# Mutating a nanobody against a toxin from Aurantimonas sp. 22II-16-19i

The target toxin, possibly a single domain of it: MKIAWSDEKDAILKQQYGFGFDRVVVALSAERLLDERAHPNRVRYPHQYQWIVEIDGYAWVVPFVRRADGVFFKTMYPSRKATKHYLESRK

The starting nanobody, numbered sequentially along its chain: QVQLVESGGGLVQAGGSLRLSCAASGSISSVLFMGWYRQAPGKQRELVAAILDDGNTNYADSVKGRFTISRDNAKNTVYLQMNSLKPGDTAVYYCNLLSLEGVRPRRYWGQGTQVTVSS

Co-folded model of the target and the binder:
């Protein structure tokens, strides 16, 4: 099973956020997976799913597709809505 | 179903070494990574080391340079070489496996093996 991503997309994310997809792998290994769900637009994205991970106290949405030998991360973005829902729900 | 069988724990003097082993068996369809966690009495469980299927590794800062994780790709077996052990390394060490069953991550744990480092 492989976790993979586009090197070009990873470089864009590093420029935009200061880190890239390897931080998702760190979060998974550190028990920071908060949820998994199907992409909300199943008609347009019938094969995409999302992992919600905690990175530095904030929730990140990681869209991916399942492949025969692993997963392929499409992108990642921080989500205020997911942060409120998964990390601030006690408040 | 996945089963994890750990071995190699024990009592060792400070400065010594131990090697832990963990073999995975059962219905293993899609291993994302394997690794080691530890828990000392009264503390939260913490990551020690993890290795992905492609060989990339992740270590806790407290063990970098002293511990080495490795994997036998053919056997779904992971090893933790622990050198220069300190009393603060005393804990129960748990093998961990993360698999992807469909699109759902499933985490499996071993029974734990005690490591005790005496001064």
């Amino acid at each position: 099973m492989k976790i993979a991503w586009s090197d070009e997309k990873d470089a864009i994310l590093k420029q935009q956020y200061g880190f890239g997809f390897d931080r998702v792998v760190v979060a998974l290994s550190a028990e920071r997976l908060l949820d998994e769900r199907a992409h909300p637009n199943r008609v347009r994205y019938p094969h995409q799913y999302q992992w919600i991970v905690e990175i530095d106290g904030y929730a990140w949405v990681v869209p991916f597709v399942r492949r025969a030998d692993g997963v392929f991360f499409k992108t990642m973005y921080p989500s205020r809505k997911a942060t409120k829902h998964y990390l601030e729900s006690r408040k | 179903q996945v089963q994890l069988v750990e071995s190699g724990g024990g009592l060792v003097q400070a400065g010594g070494s131990l090697r832990l082993s963990c073999a995975a068996s059962g219905s293993i369809s899609s291993v994302l990574f394997m690794g080691w966690y530890r828990q000392a009495p009264g503390k939260q469980r913490e990551l020690v080391a993890a290795i992905l299927d492609d060989g990339n590794t992740n270590y806790a800062d407290s063990v970098k340079g002293r511990f080495t994780i490795s994997r036998d790709n053919a056997k779904n077996t992971v090893y933790l070489q622990m050198n220069s052990l300190k009393p603060g390394d005393t804990a129960v060490y748990y093998c961990n496996l993360l698999s992807l069953e469909g699109v759902r991550p499933r985490r499996y744990w071993g029974q734990g093996t005690q490591v005790t480092v005496s001064s």

All structures here, and all gains, losses and ties in binding, are computed rather than measured.

## D53R

What happens to predicted binding when the binder carries D53R?

It deteriorates, so the starting design remains the incumbent. D53, in CDR2, lies against the target's M1 and hydrogen-bonds to its backbone. The variant cannot be placed reliably on the target, so its contacts are unknown, but a long, positive arginine may fit poorly beside the target's N-terminus.

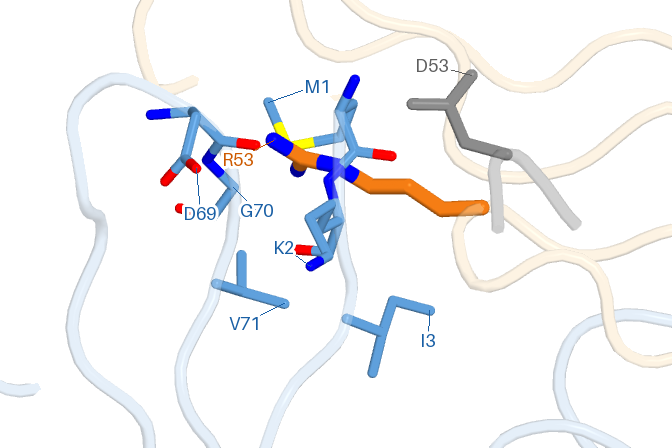
D53R is overlaid on the earlier pose near target M1, K2 and I3, with the old side chain gray, the new one orange and target residues blue. These views use one predicted model apiece and draw its polar contacts as dashes; the text goes by what most predictions agree on, which may be fewer bonds.

## P105L

Does P105L reduce the binder's predicted hold on the target?

No, the modelled hold becomes much firmer, and this variant becomes the incumbent. P105, in CDR3, rests against the target's L33, E36 and W51. Leucine keeps the hydrophobic contacts with L33 and W51 and adds a backbone hydrogen bond to E36, plausibly because it has the amide hydrogen that proline lacks. The binder's framework Y37 also gains a bond to the backbone of target E31.

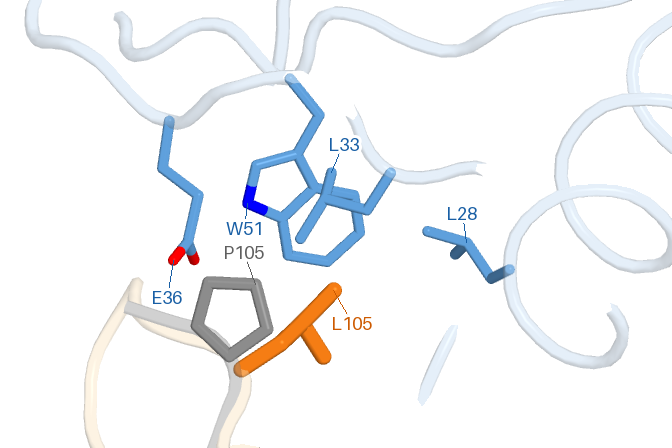
P105L is shown with target L28, L33, E36 and W51.

## S29Y and N58K

Is the variant with S29Y and N58K predicted to strengthen or weaken binding?

It is predicted to weaken it, and the incumbent stays. The binder's S29, in CDR1, only grazes target K2, and tyrosine finds no lasting partner. In CDR2, N58 hydrogen-bonds to the target's helical S29, a link that lysine loses. That loss is a plausible cause, though the mutations are not tested separately.

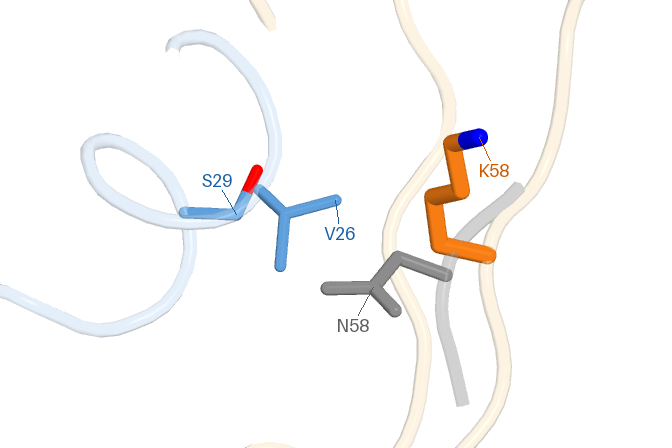
N58K is shown with target V26 and S29.

## N58I and L105F

Compared with the incumbent, does the version with N58I and L105F improve predicted binding?

No, predicted binding declines sharply, and both mutations are dropped. No dependable bound structure emerges. Isoleucine's side chain cannot reproduce the hydrogen bond from N58 to target S29, and phenylalanine may be too bulky for leucine's place against target L33 and W51. Either could be responsible.

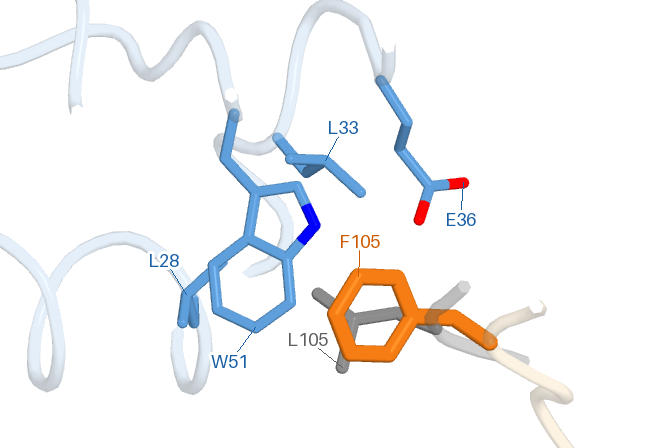
L105F is overlaid on the earlier pose beside target L28, L33, E36 and W51.

## N56M

Is N56M a help, a hindrance or neither for predicted binding?

It is a predicted help and joins the incumbent. N56, in CDR2, has no persistent contact with the target, whereas methionine reaches V25 on the target's helix. A flexible, nonpolar side chain probably suits that hydrophobic surface. The binder's V31 also gains a backbone-to-backbone hydrogen bond with target M1.

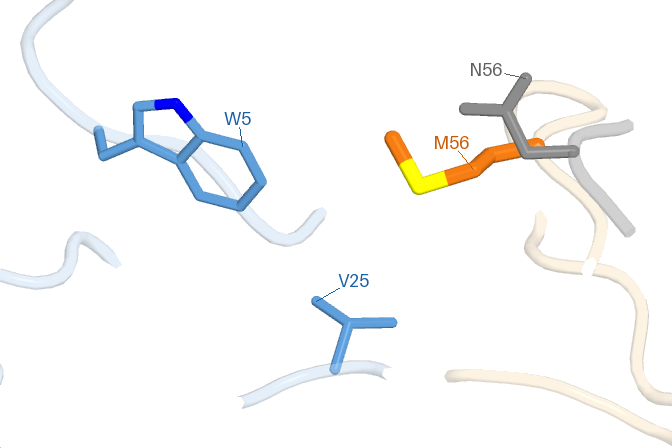
N56M is shown with target W5 and V25.

## G102L and L105V

How does predicted binding respond when CDR3 carries G102L and L105V?

It deteriorates, so the incumbent stands. Leucine at 102 keeps glycine's backbone hydrogen bond to target R66. Valine at 105 still touches target L33 and W51 and bonds to E36 through its backbone. These contacts do not explain the decline.

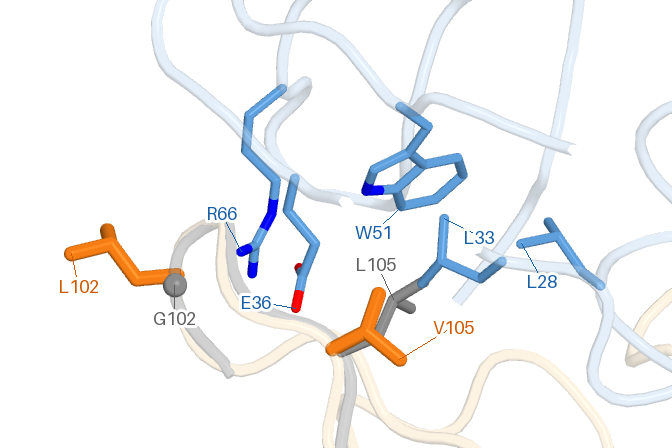
G102L and L105V are shown with target L33, E36, W51 and R66.

## F33T and R104D

Do F33T and R104D loosen the predicted hold on the target?

Yes, the modelled hold is greatly reduced, and neither is kept. F33, in CDR1, leans on L28 and S29 of the target's helix, while R104, in CDR3, brushes target E36. The variant has no trustworthy pose. Threonine offers less hydrophobic surface, and aspartate would put a negative charge near a glutamate, so both are suspects.

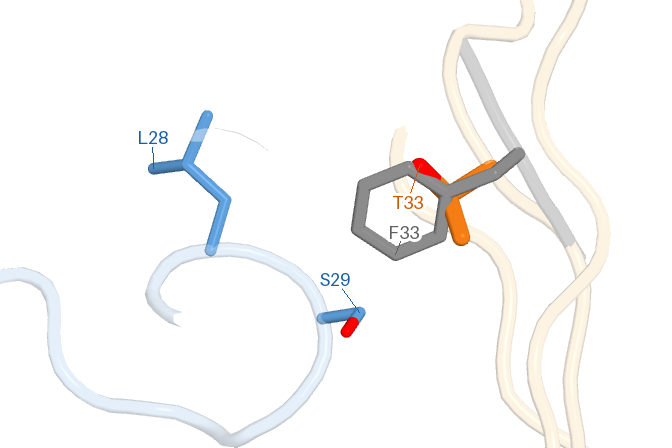
F33T is overlaid on the earlier pose beside target L28 and S29.

## F33I and D53T

Are F33I and D53T together expected to strengthen or weaken binding?

They are expected to strengthen it, and both enter the incumbent. Isoleucine trades phenylalanine's contact with target L28 and S29 for light touches spread over I3, V25, L28 and S29, so an aromatic ring appears unnecessary here. D53 by now only skims target M1, whereas threonine hydrogen-bonds to its backbone. A small, neutral polar group may suit that spot, but the credit belongs to the pair.

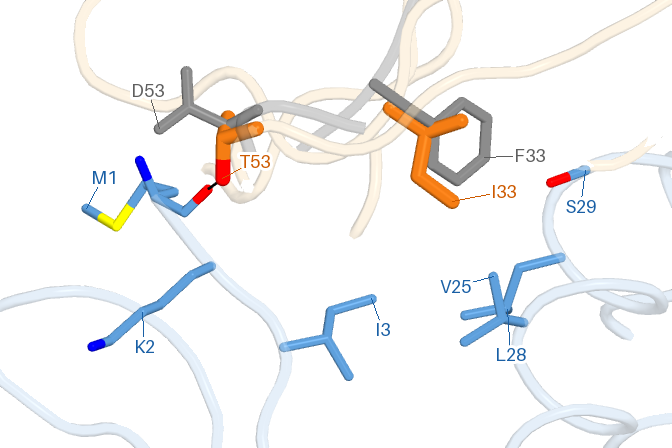
F33I and D53T are shown with target M1, I3, V25, L28 and S29.

## S30G

Set against the incumbent, does the S30G version have better predicted binding?

No, predicted binding is on a par, and serine stays. S30, in CDR1, sits against target M1, which glycine scarcely reaches. The binder's L100 picks up M1 while losing target W51 and V71. The serine side chain seems to contribute little in this setting.

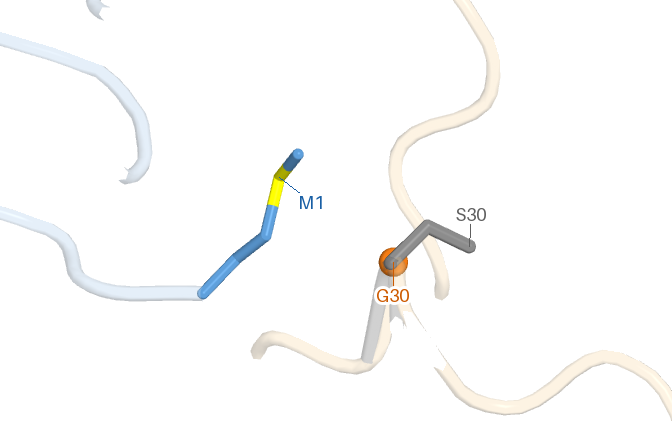
S30G is shown with target M1.

## L52T and E101I

What is the predicted verdict on L52T with E101I: help, hindrance or neither?

They help in the prediction, making this variant the incumbent. In CDR2, threonine has less contact with target V25 than leucine does. In CDR3, E101 has no stable partner, and isoleucine only just meets target R66. The benefit may be indirect, since the binder's L32, D54 and V103 gain contacts with target I3, K2 and F64, respectively. Neither mutation can be credited alone.

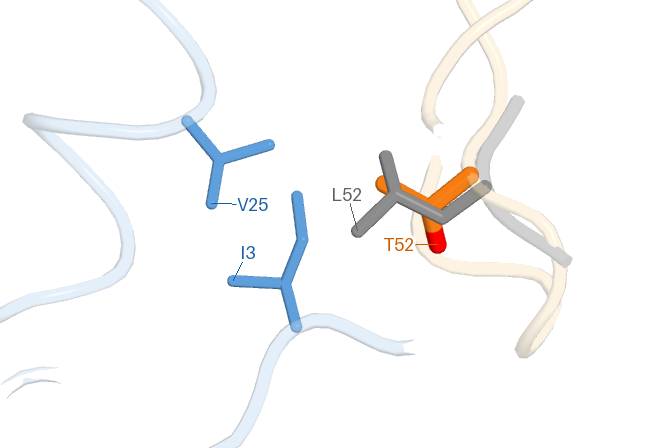
L52T is shown with target I3 and V25.

## L32W and L105R

What happens to expected binding with L32W and L105R?

It deteriorates, and the incumbent is retained. L32, in CDR1, nestles against target M1 and I3, while L105 covers target L33 and W51. Neither replacement keeps a lasting contact. The binder shifts, and its V31 and T53 lose their hydrogen bonds to target M1. Extra bulk at one hydrophobic site, a charge at the other, or both may displace it.

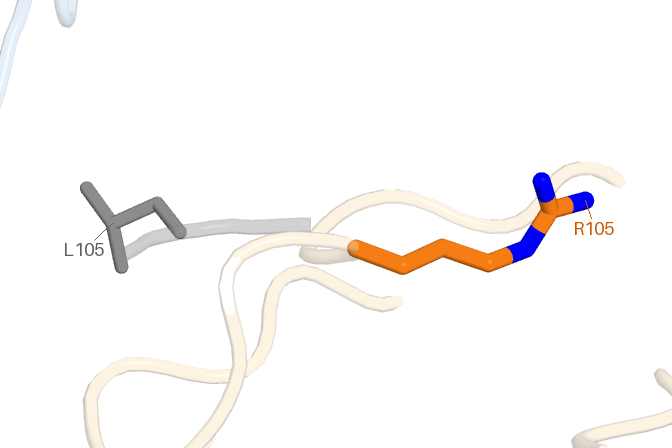
L105R is shown with the old binder overlaid on the new pose, with no target residue near enough to draw.

## T53F and L105P

Does pairing T53F with L105P reduce the modelled hold?

Yes, the predicted hold is reduced, so both are discarded. Phenylalanine lies against target M1 and K2 but gives up threonine's hydrogen bond to the M1 backbone. Proline still touches target L33 and E36, but loses W51 and the backbone bond to E36. This fits the earlier preference for leucine over proline, although T53F may contribute too.

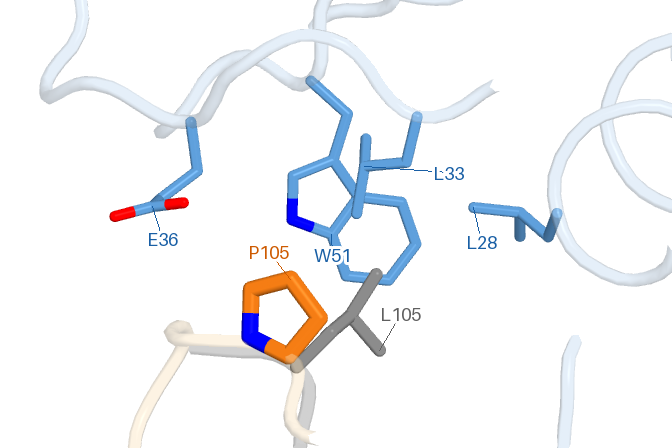
L105P is shown with target L28, L33, E36 and W51.

## L105Y

Is the L105Y variant predicted to bind more strongly or more weakly?

It is predicted to bind more weakly, and leucine stays. Tyrosine keeps the backbone bond to target E36, adds a hydrogen bond to the L33 backbone and touches L33, D35 and E36. However, it loses target W51, which suggests that extra polar contacts do not compensate for leaving the tryptophan.

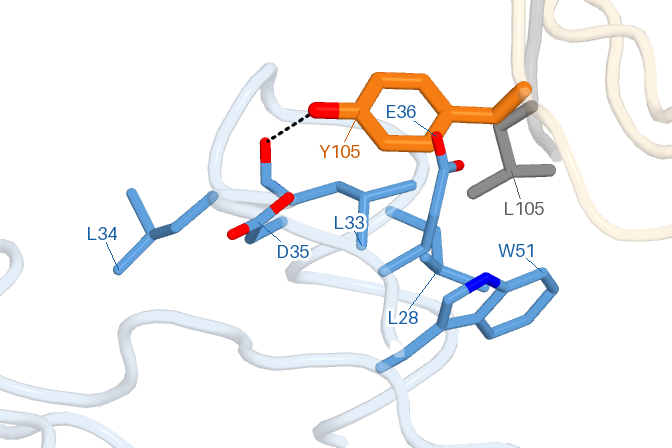
L105Y is shown with target L33, D35, E36 and W51.

## L105S

Relative to the incumbent, does L105S improve computed binding?

No, computed binding declines, and the variant is set aside. Serine hydrogen-bonds to target E36 through both backbone and side chain, but loses leucine's contacts with L33 and W51. The neighboring binder residue R104 also loses its salt bridge to E36. Serine is probably too small and polar for this patch.

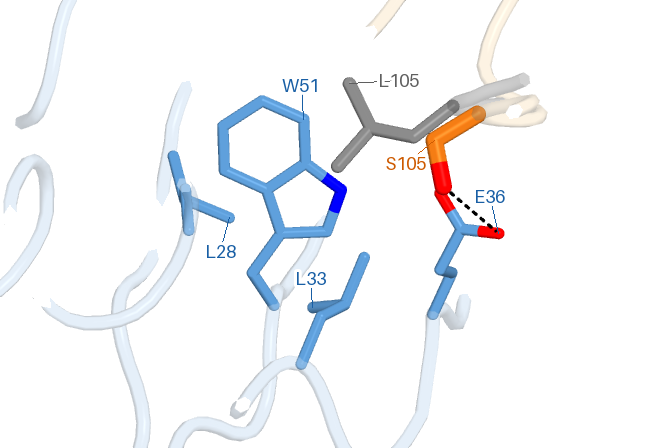
L105S is shown with target L28, L33, E36 and W51.

## L105I

Does L105I count as a help, a hindrance or neither for predicted binding?

Neither, really: predicted binding is about the same, so the incumbent is unchanged. Isoleucine preserves the contacts with target L33 and W51 and the backbone bond to E36. The site appears to accept either branching pattern in a nonpolar side chain of this size.

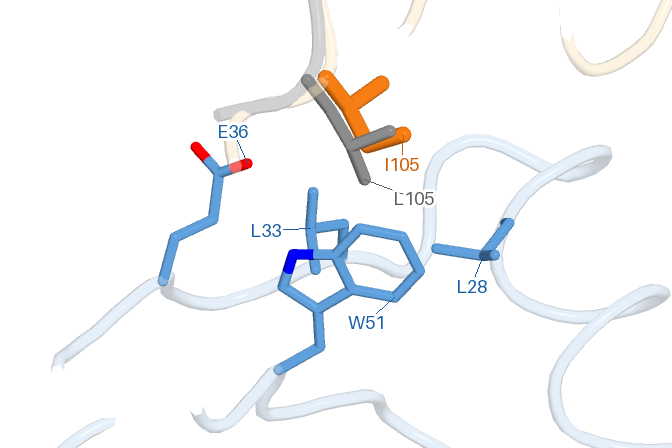
L105I is shown with target L28, L33, E36 and W51.

## V31F and L105W

What becomes of predicted binding when the binder carries V31F and L105W?

It deteriorates, and neither mutation is carried forward. In CDR1, phenylalanine loses the backbone-to-backbone bond between V31 and target M1, leaving only a glancing touch. Tryptophan contacts target L33 and hydrogen-bonds to E36 but, like tyrosine, misses W51. The salt bridge from the binder's R104 to E36 also disappears. Either large ring could be at fault.

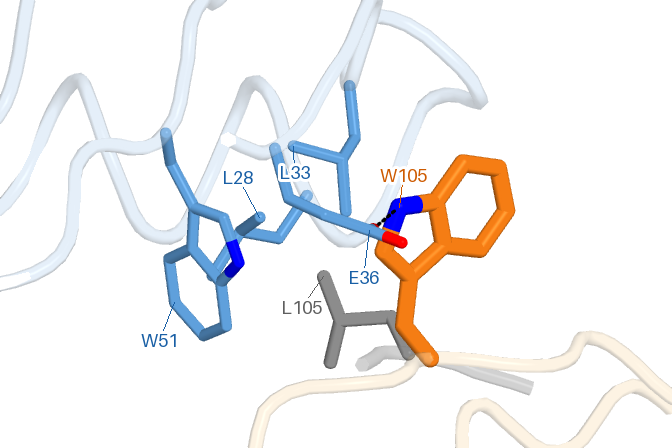
L105W is shown with target L28, L33, E36 and W51.

## What does this target want from a binder?

The best design overall carries F33I, L52T, D53T, N56M, E101I and P105L. It is predicted to bind far better than the starting nanobody, with a confidently modelled interface.

Its sequence: QVQLVESGGGLVQAGGSLRLSCAASGSISSVLIMGWYRQAPGKQRELVAAITTDGMTNYADSVKGRFTISRDNAKNTVYLQMNSLKPGDTAVYYCNLLSLIGVRLRRYWGQGTQVTVSS

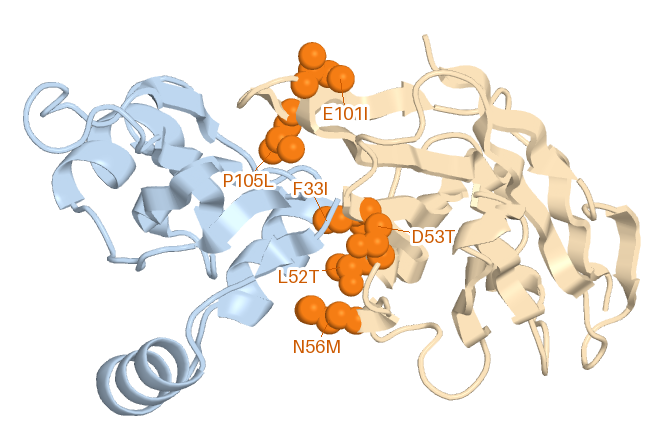
The whole final complex is shown with the target pale blue, the binder pale orange and the mutated side chains as orange spheres.

In CDR3, the predictions favor leucine or isoleucine at 105, touching both target L33 and W51 while its backbone bonds to E36. Nearby, the binder's L100 and V103 meet the target's aromatic strand residues, G102 bonds through its backbone to target R66, and R104 pairs with target E36.

Along the target's helix, they favor a nonpolar methionine at binder position 56 against D22 and V25, and retaining N58 to hydrogen-bond with target S29. The binder's Y37, R45, R107 and W109 surround target E31 in the final model, although none is tested by mutation.

At the target's N-terminus, the favored design uses aliphatic L32 and I33 against I3, with the V31 backbone and a small, polar T53 bonding to target M1.

The predictions argue against proline, serine or tyrosine at binder position 105 and arginine at 53. Aromatics at 31, 32 or 53, replacements for N58 and a negative charge at 104 also merit caution, though each is tested only alongside another mutation.